# Side-chain choices in a minibinder for a STAS domain protein

The target is a STAS domain-containing protein from Desulfobacterales.

Target sequence: MAKARKNPSKKVIKPGQEIISSRADNLRKALYKTSEEGVKDLFLDFAEVKTVDPVGLAVIIAAHNTLKNAGGKLTLINVSDEFFNLFRTMQLDRHVELQQIAKTPSR

Starting binder: NIRNALFDLDDDELIELYEENKKILEKLEEKQKKDDDEEAKKKRKIKIEFIKDVVEFIEEHFLKN

This is the structural model for those sequences.
């Protein structure tokens, strides 16, 4: 028996606080490397994201297209209420899957 | 053009997003004219500015080429 468990095909990338033009190449490289590792389900974690600009959004859409063409899927997770509302207003959710941040009302 | 190598974008999806958001901008700007709630207007203005930037970016970099 060569393996005791299934190989995971999921990965989470945390882009940091800013998905903007000055950081877009680093994000693109991280997304590309994930594709080479054979990941099918890629999650972009928005928990710490404060800022997105048009170039950053274009990188997200490009990653979605790359994964779709490879038989995979990109999901944006932990999307804040503010970004979720904005992205829904733009109908981005018709193109890329969005999952709003799970709120736990504990203090 | 190195831009095309950096962005592996589906032109059909980009064009669809662009067209959808041009219509959305028209609706938001109309609401801006009619609304007298200053807090709602401030929040909507932030959306309008972002959506304008995205629409202009797509138009400049992907539709004029």
């Amino acid at each position: 028996m060569a393996k005791a468990r299934k190989n995971p095909s999921k990965k989470v990338i945390k882009p940091g606080q800013e998905i903007i033009s000055s950081r877009a190449d680093n994000l693109r490289k991280a997304l590309y490397k994930t594709s080479e590792e054979g990941v099918k389900d890629l999650f972009l974690d928005f928990a710490e994201v404060k800022t997105v600009d048009p170039v950053g959004l274009a990188v997200i859409i490009a990653a979605h297209n790359t994964l779709k063409n490879a038989g995979g899927k990109l999901t944006l997770i932990n999307v804040s209420d503010e970004f979720f509302n904005l992205f829904r207003t733009m109908q981005l959710d018709r193109h890329v899957e969005l999952q709003q941040i799970a709120k736990t009302p504990s203090r | 053009n190195i831009r095309n190598a950096l962005f592996d974008l589906d032109d059909d999806e980009l064009i669809e997003l662009y067209e959808e958001n041009k219509k959305i901008l028209e609706k938001l700007e109309e609401k801006q004219k009619k609304d007298d709630d200053e807090e709602a207007k401030k929040k909507r203005k932030i959306k309008i500015e972002f959506i304008k930037d995205v629409v202009e970016f797509i138009e400049e970099h992907f539709l004029k080429n």

All structures and binding effects here are computed, not measured.

## Candidate 1

Problem: How does I51L, in the binder's third helix, compare with the starting design, the initial parent?

Solution: Predicted binding is greatly reduced. Leucine still touches target M90, but binder K47 and V54 lose target L86 and L57, respectively. Despite new contacts elsewhere, isoleucine's branching may fit better.

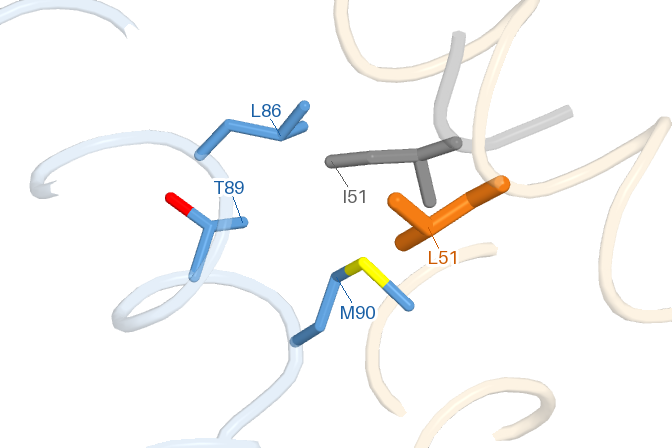
I51L beside target L86, T89 and M90, with the old side chain gray, the new one orange and target residues blue. Dashes in these pictures mark polar contacts in a single prediction; only those that persist from model to model count as bonds in the text.

## Candidate 2

Problem: What does N1S do at the binder's N-terminus?

Solution: Predicted binding is essentially unchanged, and the parent stays. Neither residue makes lasting contact with the target.

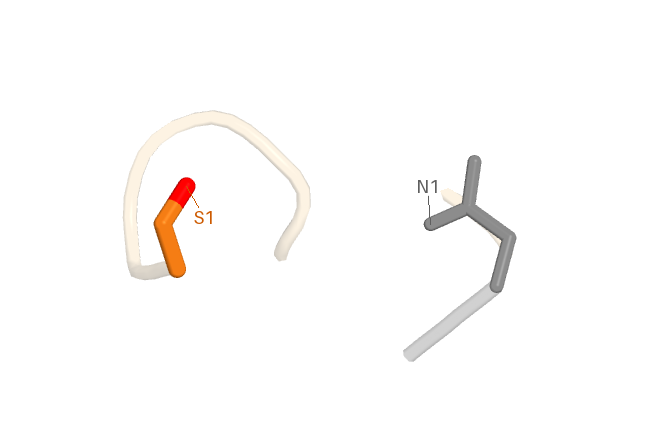
N1S, with no target residue close enough to draw.

## Candidate 3

Problem: What follows from F50G in the binder's third helix?

Solution: The candidate ranks far lower. F50 rests against target D53, L86 and M90, whereas the glycine variant cannot be placed reliably. Removing the ring probably leaves a gap, and glycine may also loosen the helix.

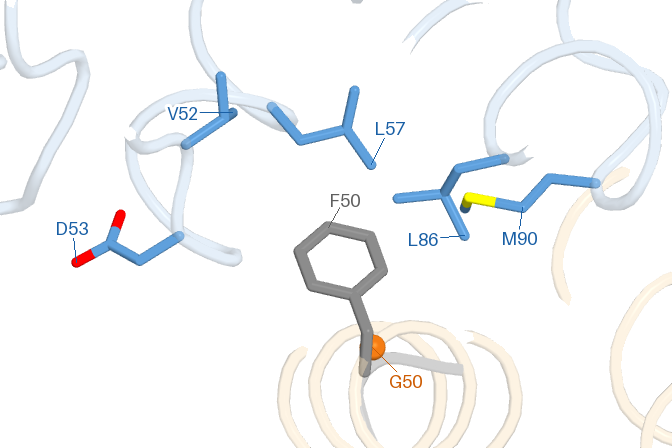
F50G near target V52, D53, L57, L86 and M90.

## Candidate 4

Problem: How do D10P, in the binder's first loop, and I51Y fare together?

Solution: They score below the parent. The pose changes, and Y51 hydrogen-bonds to target R28 in place of isoleucine's contact with M90. P10 loses aspartate's faint contacts with target N65 and K68. Either replacement could be responsible.

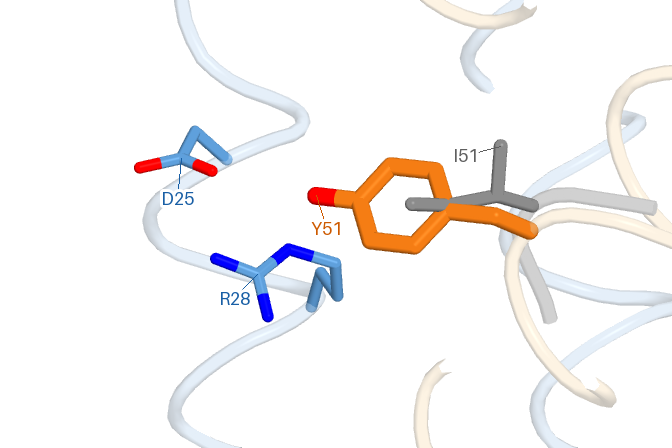
I51Y with target D25 and R28.

## Candidate 5

Problem: What is the effect of F50K on the binder?

Solution: Predicted binding is sharply reduced. Lysine forms a salt bridge with target E82 and still reaches L86, but gives up D53 and M90. A charge pair apparently cannot make up for the ring's broad nonpolar surface.

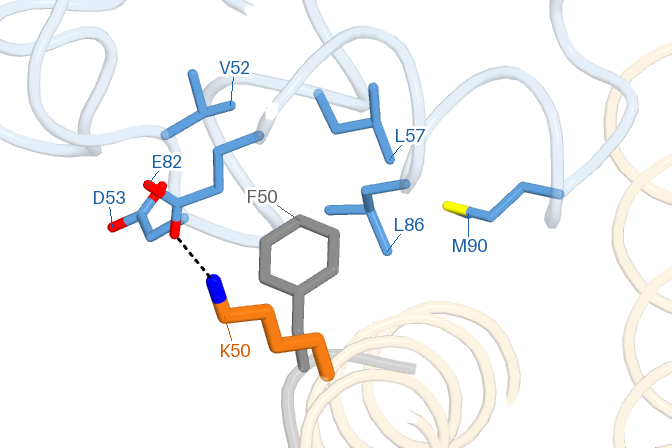
F50K with target residues including E82, L86 and M90.

## Candidate 6

Problem: How does L9S, in the binder's first loop, rank?

Solution: It ranks about level, so the parent is retained. Leucine's contact with target A62 gives way to a hydrogen bond from serine to target N65, plausibly an even trade.

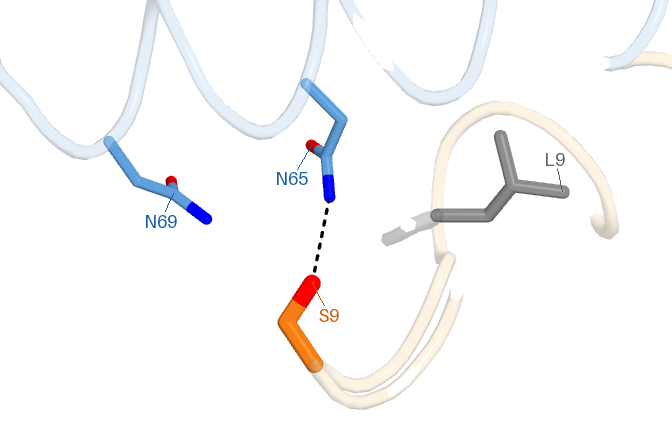
L9S near target N65 and N69.

## Candidate 7

Problem: What happens with L9M plus A40G, in the binder's third helix?

Solution: Predicted binding hardly moves, and neither is kept. Methionine, also nonpolar, preserves the contact with target A62. Binder position 40 stays clear of the target with either residue.

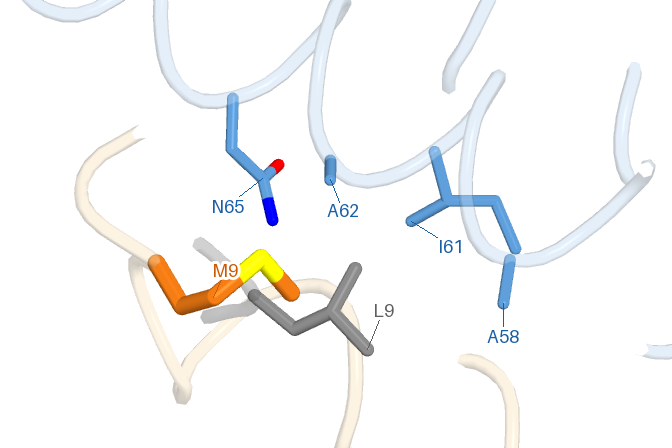
L9M beside target A58, I61, A62 and N65.

## Candidate 8

Problem: How does the binder respond to I51F?

Solution: It scores far below the parent. Isoleucine lies against target M90, but with phenylalanine no dependable binding arrangement emerges. The rigid ring may be the wrong shape for this spot.

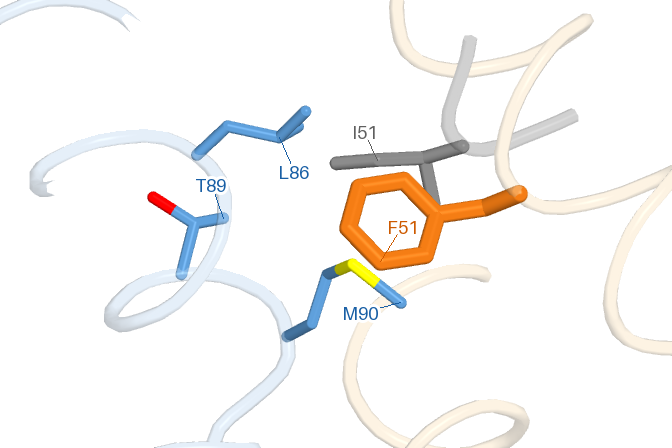
I51F near target L86, T89 and M90.

## Candidate 9

Problem: What comes of pairing L6Q, in the binder's first helix, with L9I?

Solution: The pair ranks lower. Glutamine only grazes target R28, as leucine does, while I9 loses target A62. Serine gives up that contact too without a penalty, so its loss alone is an incomplete explanation.

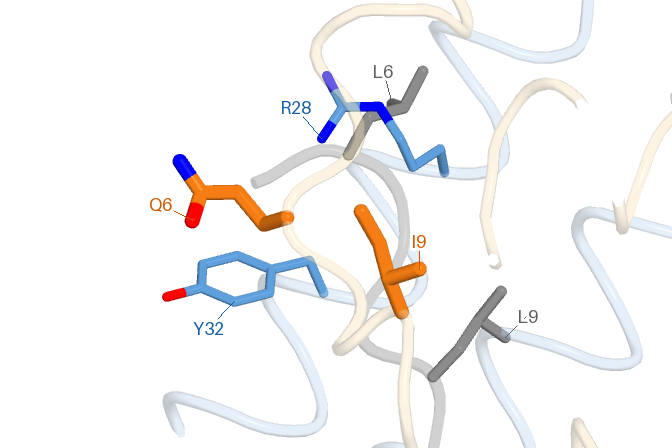
L6Q and L9I with target R28 and Y32.

## Candidate 10

Problem: How do E20D and K47R, in the binder's second and third helices, compare with the parent?

Solution: Predicted binding is reduced. D20 keeps the salt bridge to target R94. R47 retains target L86 and T89 but lacks lysine's hydrogen bond to N85. Both charges are preserved, so geometry may matter, though the effects cannot be separated.

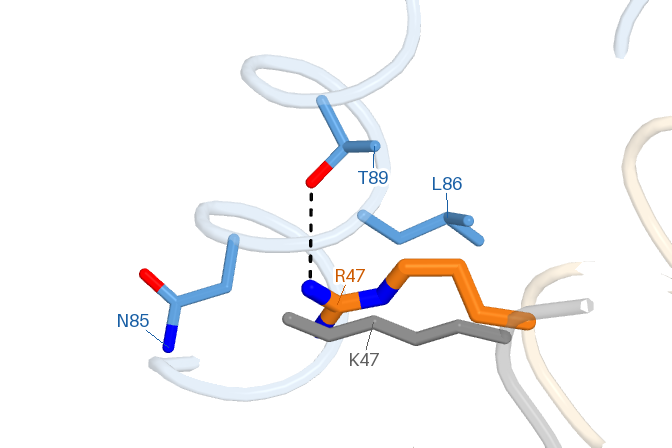
K47R beside target N85, L86 and T89.

## Candidate 11

Problem: What does V54Y do in the binder's third helix?

Solution: Predicted binding is improved, and this candidate becomes the parent. Tyrosine keeps valine's contacts with target P54, L57 and M90 and extends to I61, probably filling the nonpolar patch more completely. Binder D10 also gains a hydrogen bond to target N69, and binder F50 reaches target V52.

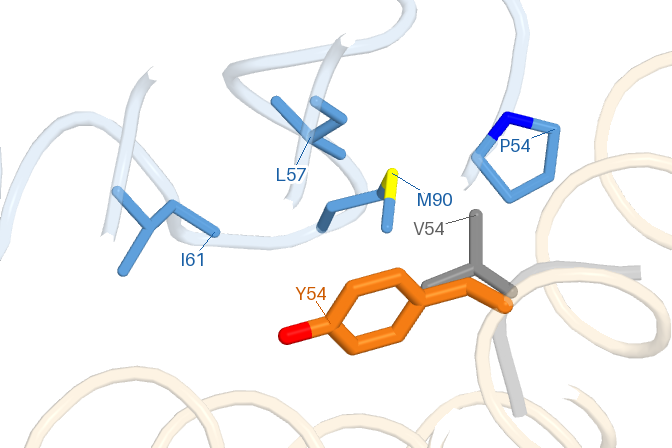
V54Y among target P54, L57, I61 and M90.

## Candidate 12

Problem: How does the binder fare with E16T, in its second helix, and F50Y?

Solution: It scores about even, and the parent stands. Y50 hydrogen-bonds to the backbone of target V52 and keeps L86 and M90, with narrower contact overall. T16 leans more on target H95, while binder E20 loses its salt bridge to target R94. Gains and losses may cancel.

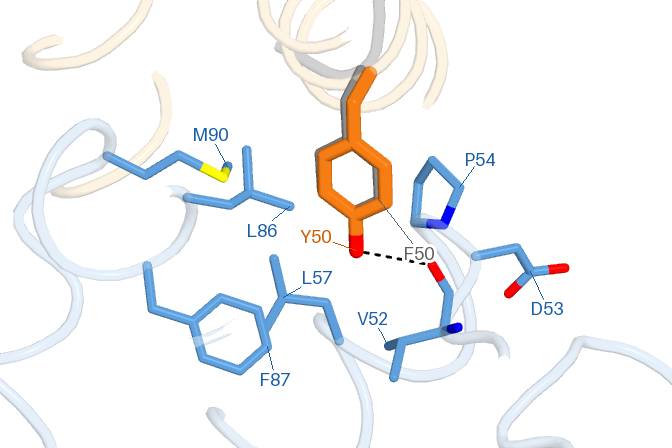
F50Y with target residues including V52, L86 and M90.

## Candidate 13

Problem: What results from I24M, in the binder's second helix, together with F50L?

Solution: This candidate ranks much lower. L50 loses target V52, L57 and M90, and M24 merely brushes target T89 and Q91, where isoleucine sits against M90 and Q91. Both replacements uncover M90, a plausible shared cause.

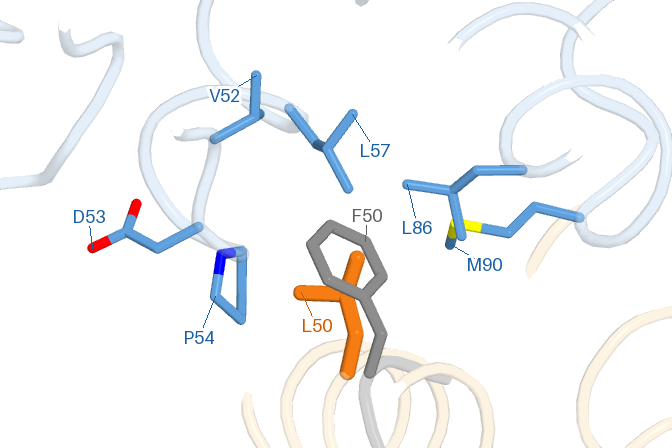
F50L among target V52, D53, P54, L57, L86 and M90.

## Candidate 14

Problem: How do D11E and N21S, both in the binder's second helix, perform?

Solution: Predicted binding is reduced. Serine, shorter than asparagine, loses the hydrogen bond to the backbone of target M90. E11 gives up only a marginal contact with target N65, making N21S the likelier, though unproven, cause.

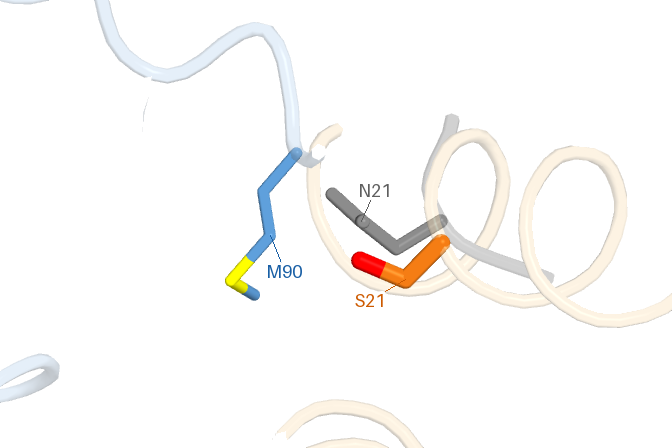
N21S next to target M90.

## Candidate 15

Problem: What does E13L change in the binder's second helix?

Solution: The ranking is about the same, leaving the parent in place. Glutamate forms a salt bridge with target K68 and a hydrogen bond with H95; leucine instead lies against I61 and H95. Nonpolar contact seems to compensate for the lost polar bonds.

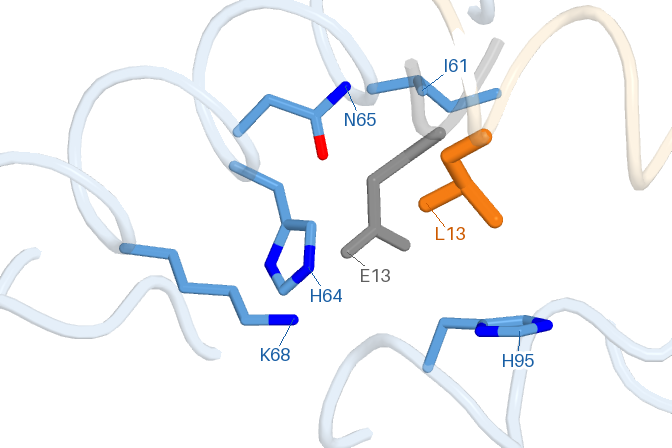
E13L with target I61, H64, N65, K68 and H95.

## Candidate 16

Problem: How does I51F fare now that the binder carries Y54?

Solution: Predicted binding is again greatly reduced. F51 touches target T89 as well as M90, but distant binder D10 loses its hydrogen bonds to target N65 and N69. The ring may nudge the whole binder out of alignment.

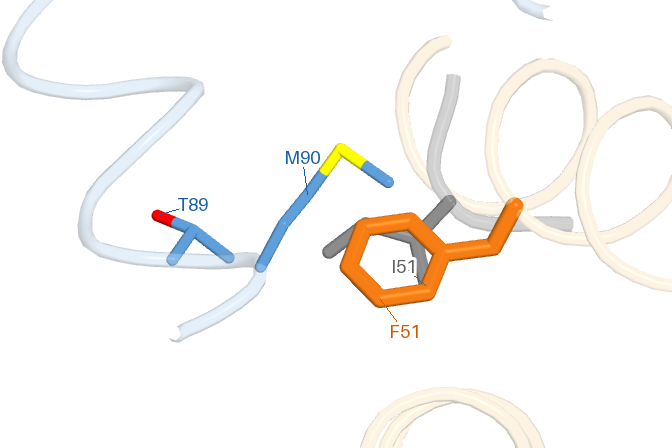
I51F beside target T89 and M90.

## Candidate 17

Problem: What happens when L14K, in the binder's second helix, accompanies F50Y?

Solution: The combination scores below the parent. K14 abandons leucine's contacts with target A58 and I61. Y50 keeps phenylalanine's partners and hydrogen-bonds to the backbone of target V52 and D53. Since F50Y is tolerated in candidate 12, the charge facing a nonpolar surface is the main suspect.

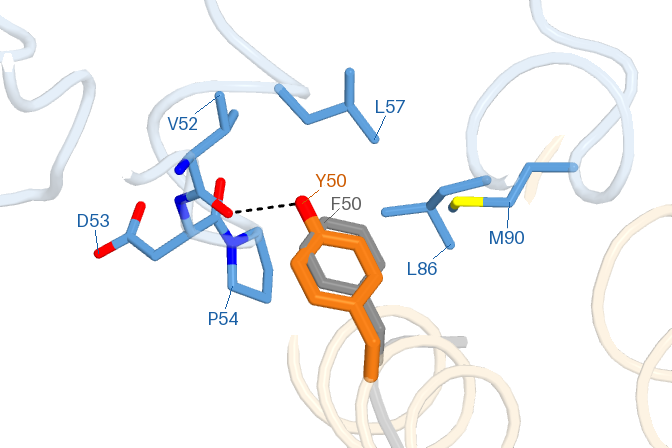
F50Y among target V52, D53, P54, L57, L86 and M90.

## Candidate 18

Problem: How do L17F and K47L, in the binder's second and third helices, rank together?

Solution: Predicted binding is about unchanged, and neither is adopted. F17 adds target L57, I61 and H95 to leucine's M90 and L92. L47 keeps target L86 but cannot hydrogen-bond to N85 or T89. One replacement may offset the other.

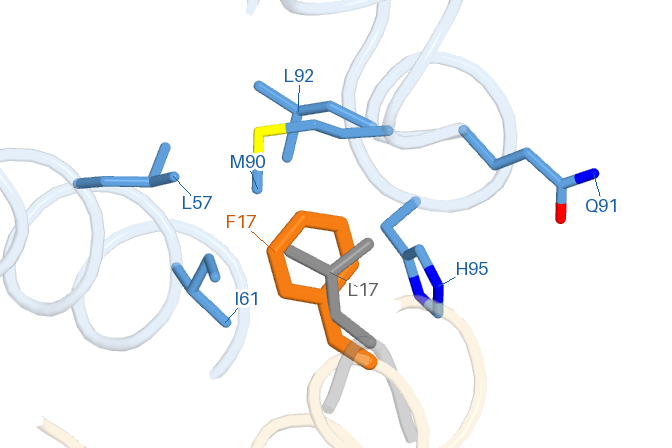
L17F with target L57, I61, M90, Q91, L92 and H95.

## Candidate 19

Problem: What is the effect of combining N1S and I24V in the binder?

Solution: The candidate ranks higher and becomes the parent. S1 remains away from the target, and N1S alone is neutral in candidate 2, which points to I24V. Valine keeps target Q91 but loses M90, so the contacts do not explain the gain.

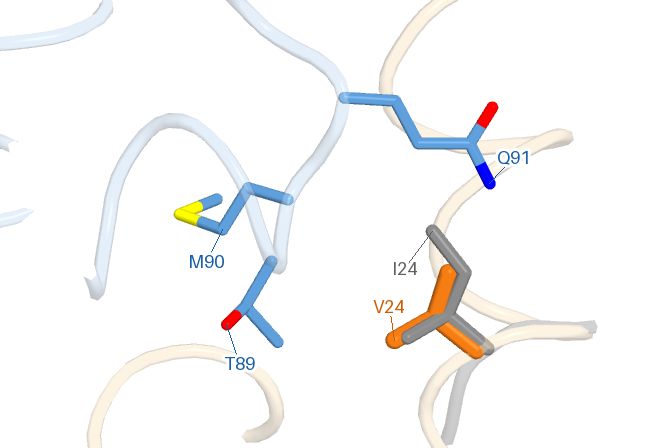
I24V near target T89, M90 and Q91.

## The resulting design

Candidate 19 is the best overall. It carries N1S, I24V and V54Y, ranks above the starting design and has a confidently predicted interface.

Final binder: SIRNALFDLDDDELIELYEENKKVLEKLEEKQKKDDDEEAKKKRKIKIEFIKDYVEFIEEHFLKN

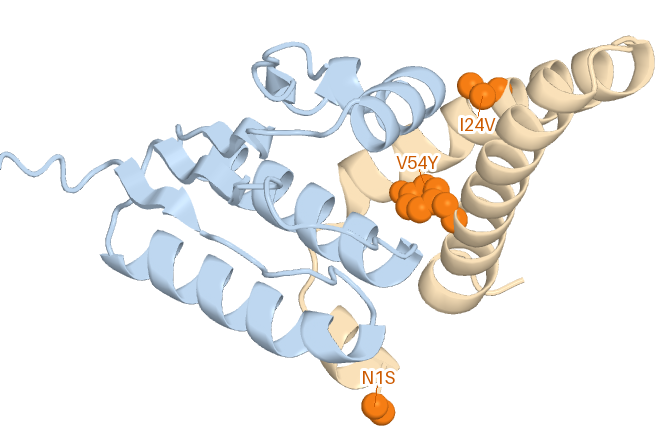
The final complex, with the target pale blue, the binder pale orange and side chains that differ from the start as orange spheres.

## What this target wants

The predictions favor close coverage of the nonpolar surface formed by target P54, L57, A58, I61, L86 and M90. The binder's third helix supplies much of it, with an aromatic ring at 50, isoleucine at 51 and tyrosine at 54, alongside the untested F57. The second helix adds nonpolar residues at 14 and 17. Valine appears preferable at binder position 24, next to target Q91.

Polar contacts border this patch: binder N21 bonds to the backbone of target M90, binder K47 to target N85 and T89, and binder E20 to target R94. Keeping them is reasonable, although none of these residues is replaced alone. Binder positions 1 and 40 appear permissive, position 9 accepts serine or methionine, and position 13 accepts glutamate or leucine.

The predictions most clearly disfavor glycine or lysine at binder position 50 and leucine or phenylalanine at 51. Paired replacements also argue, less firmly, against leucine at 50, tyrosine at 51, methionine at 24, lysine at 14 and serine at 21.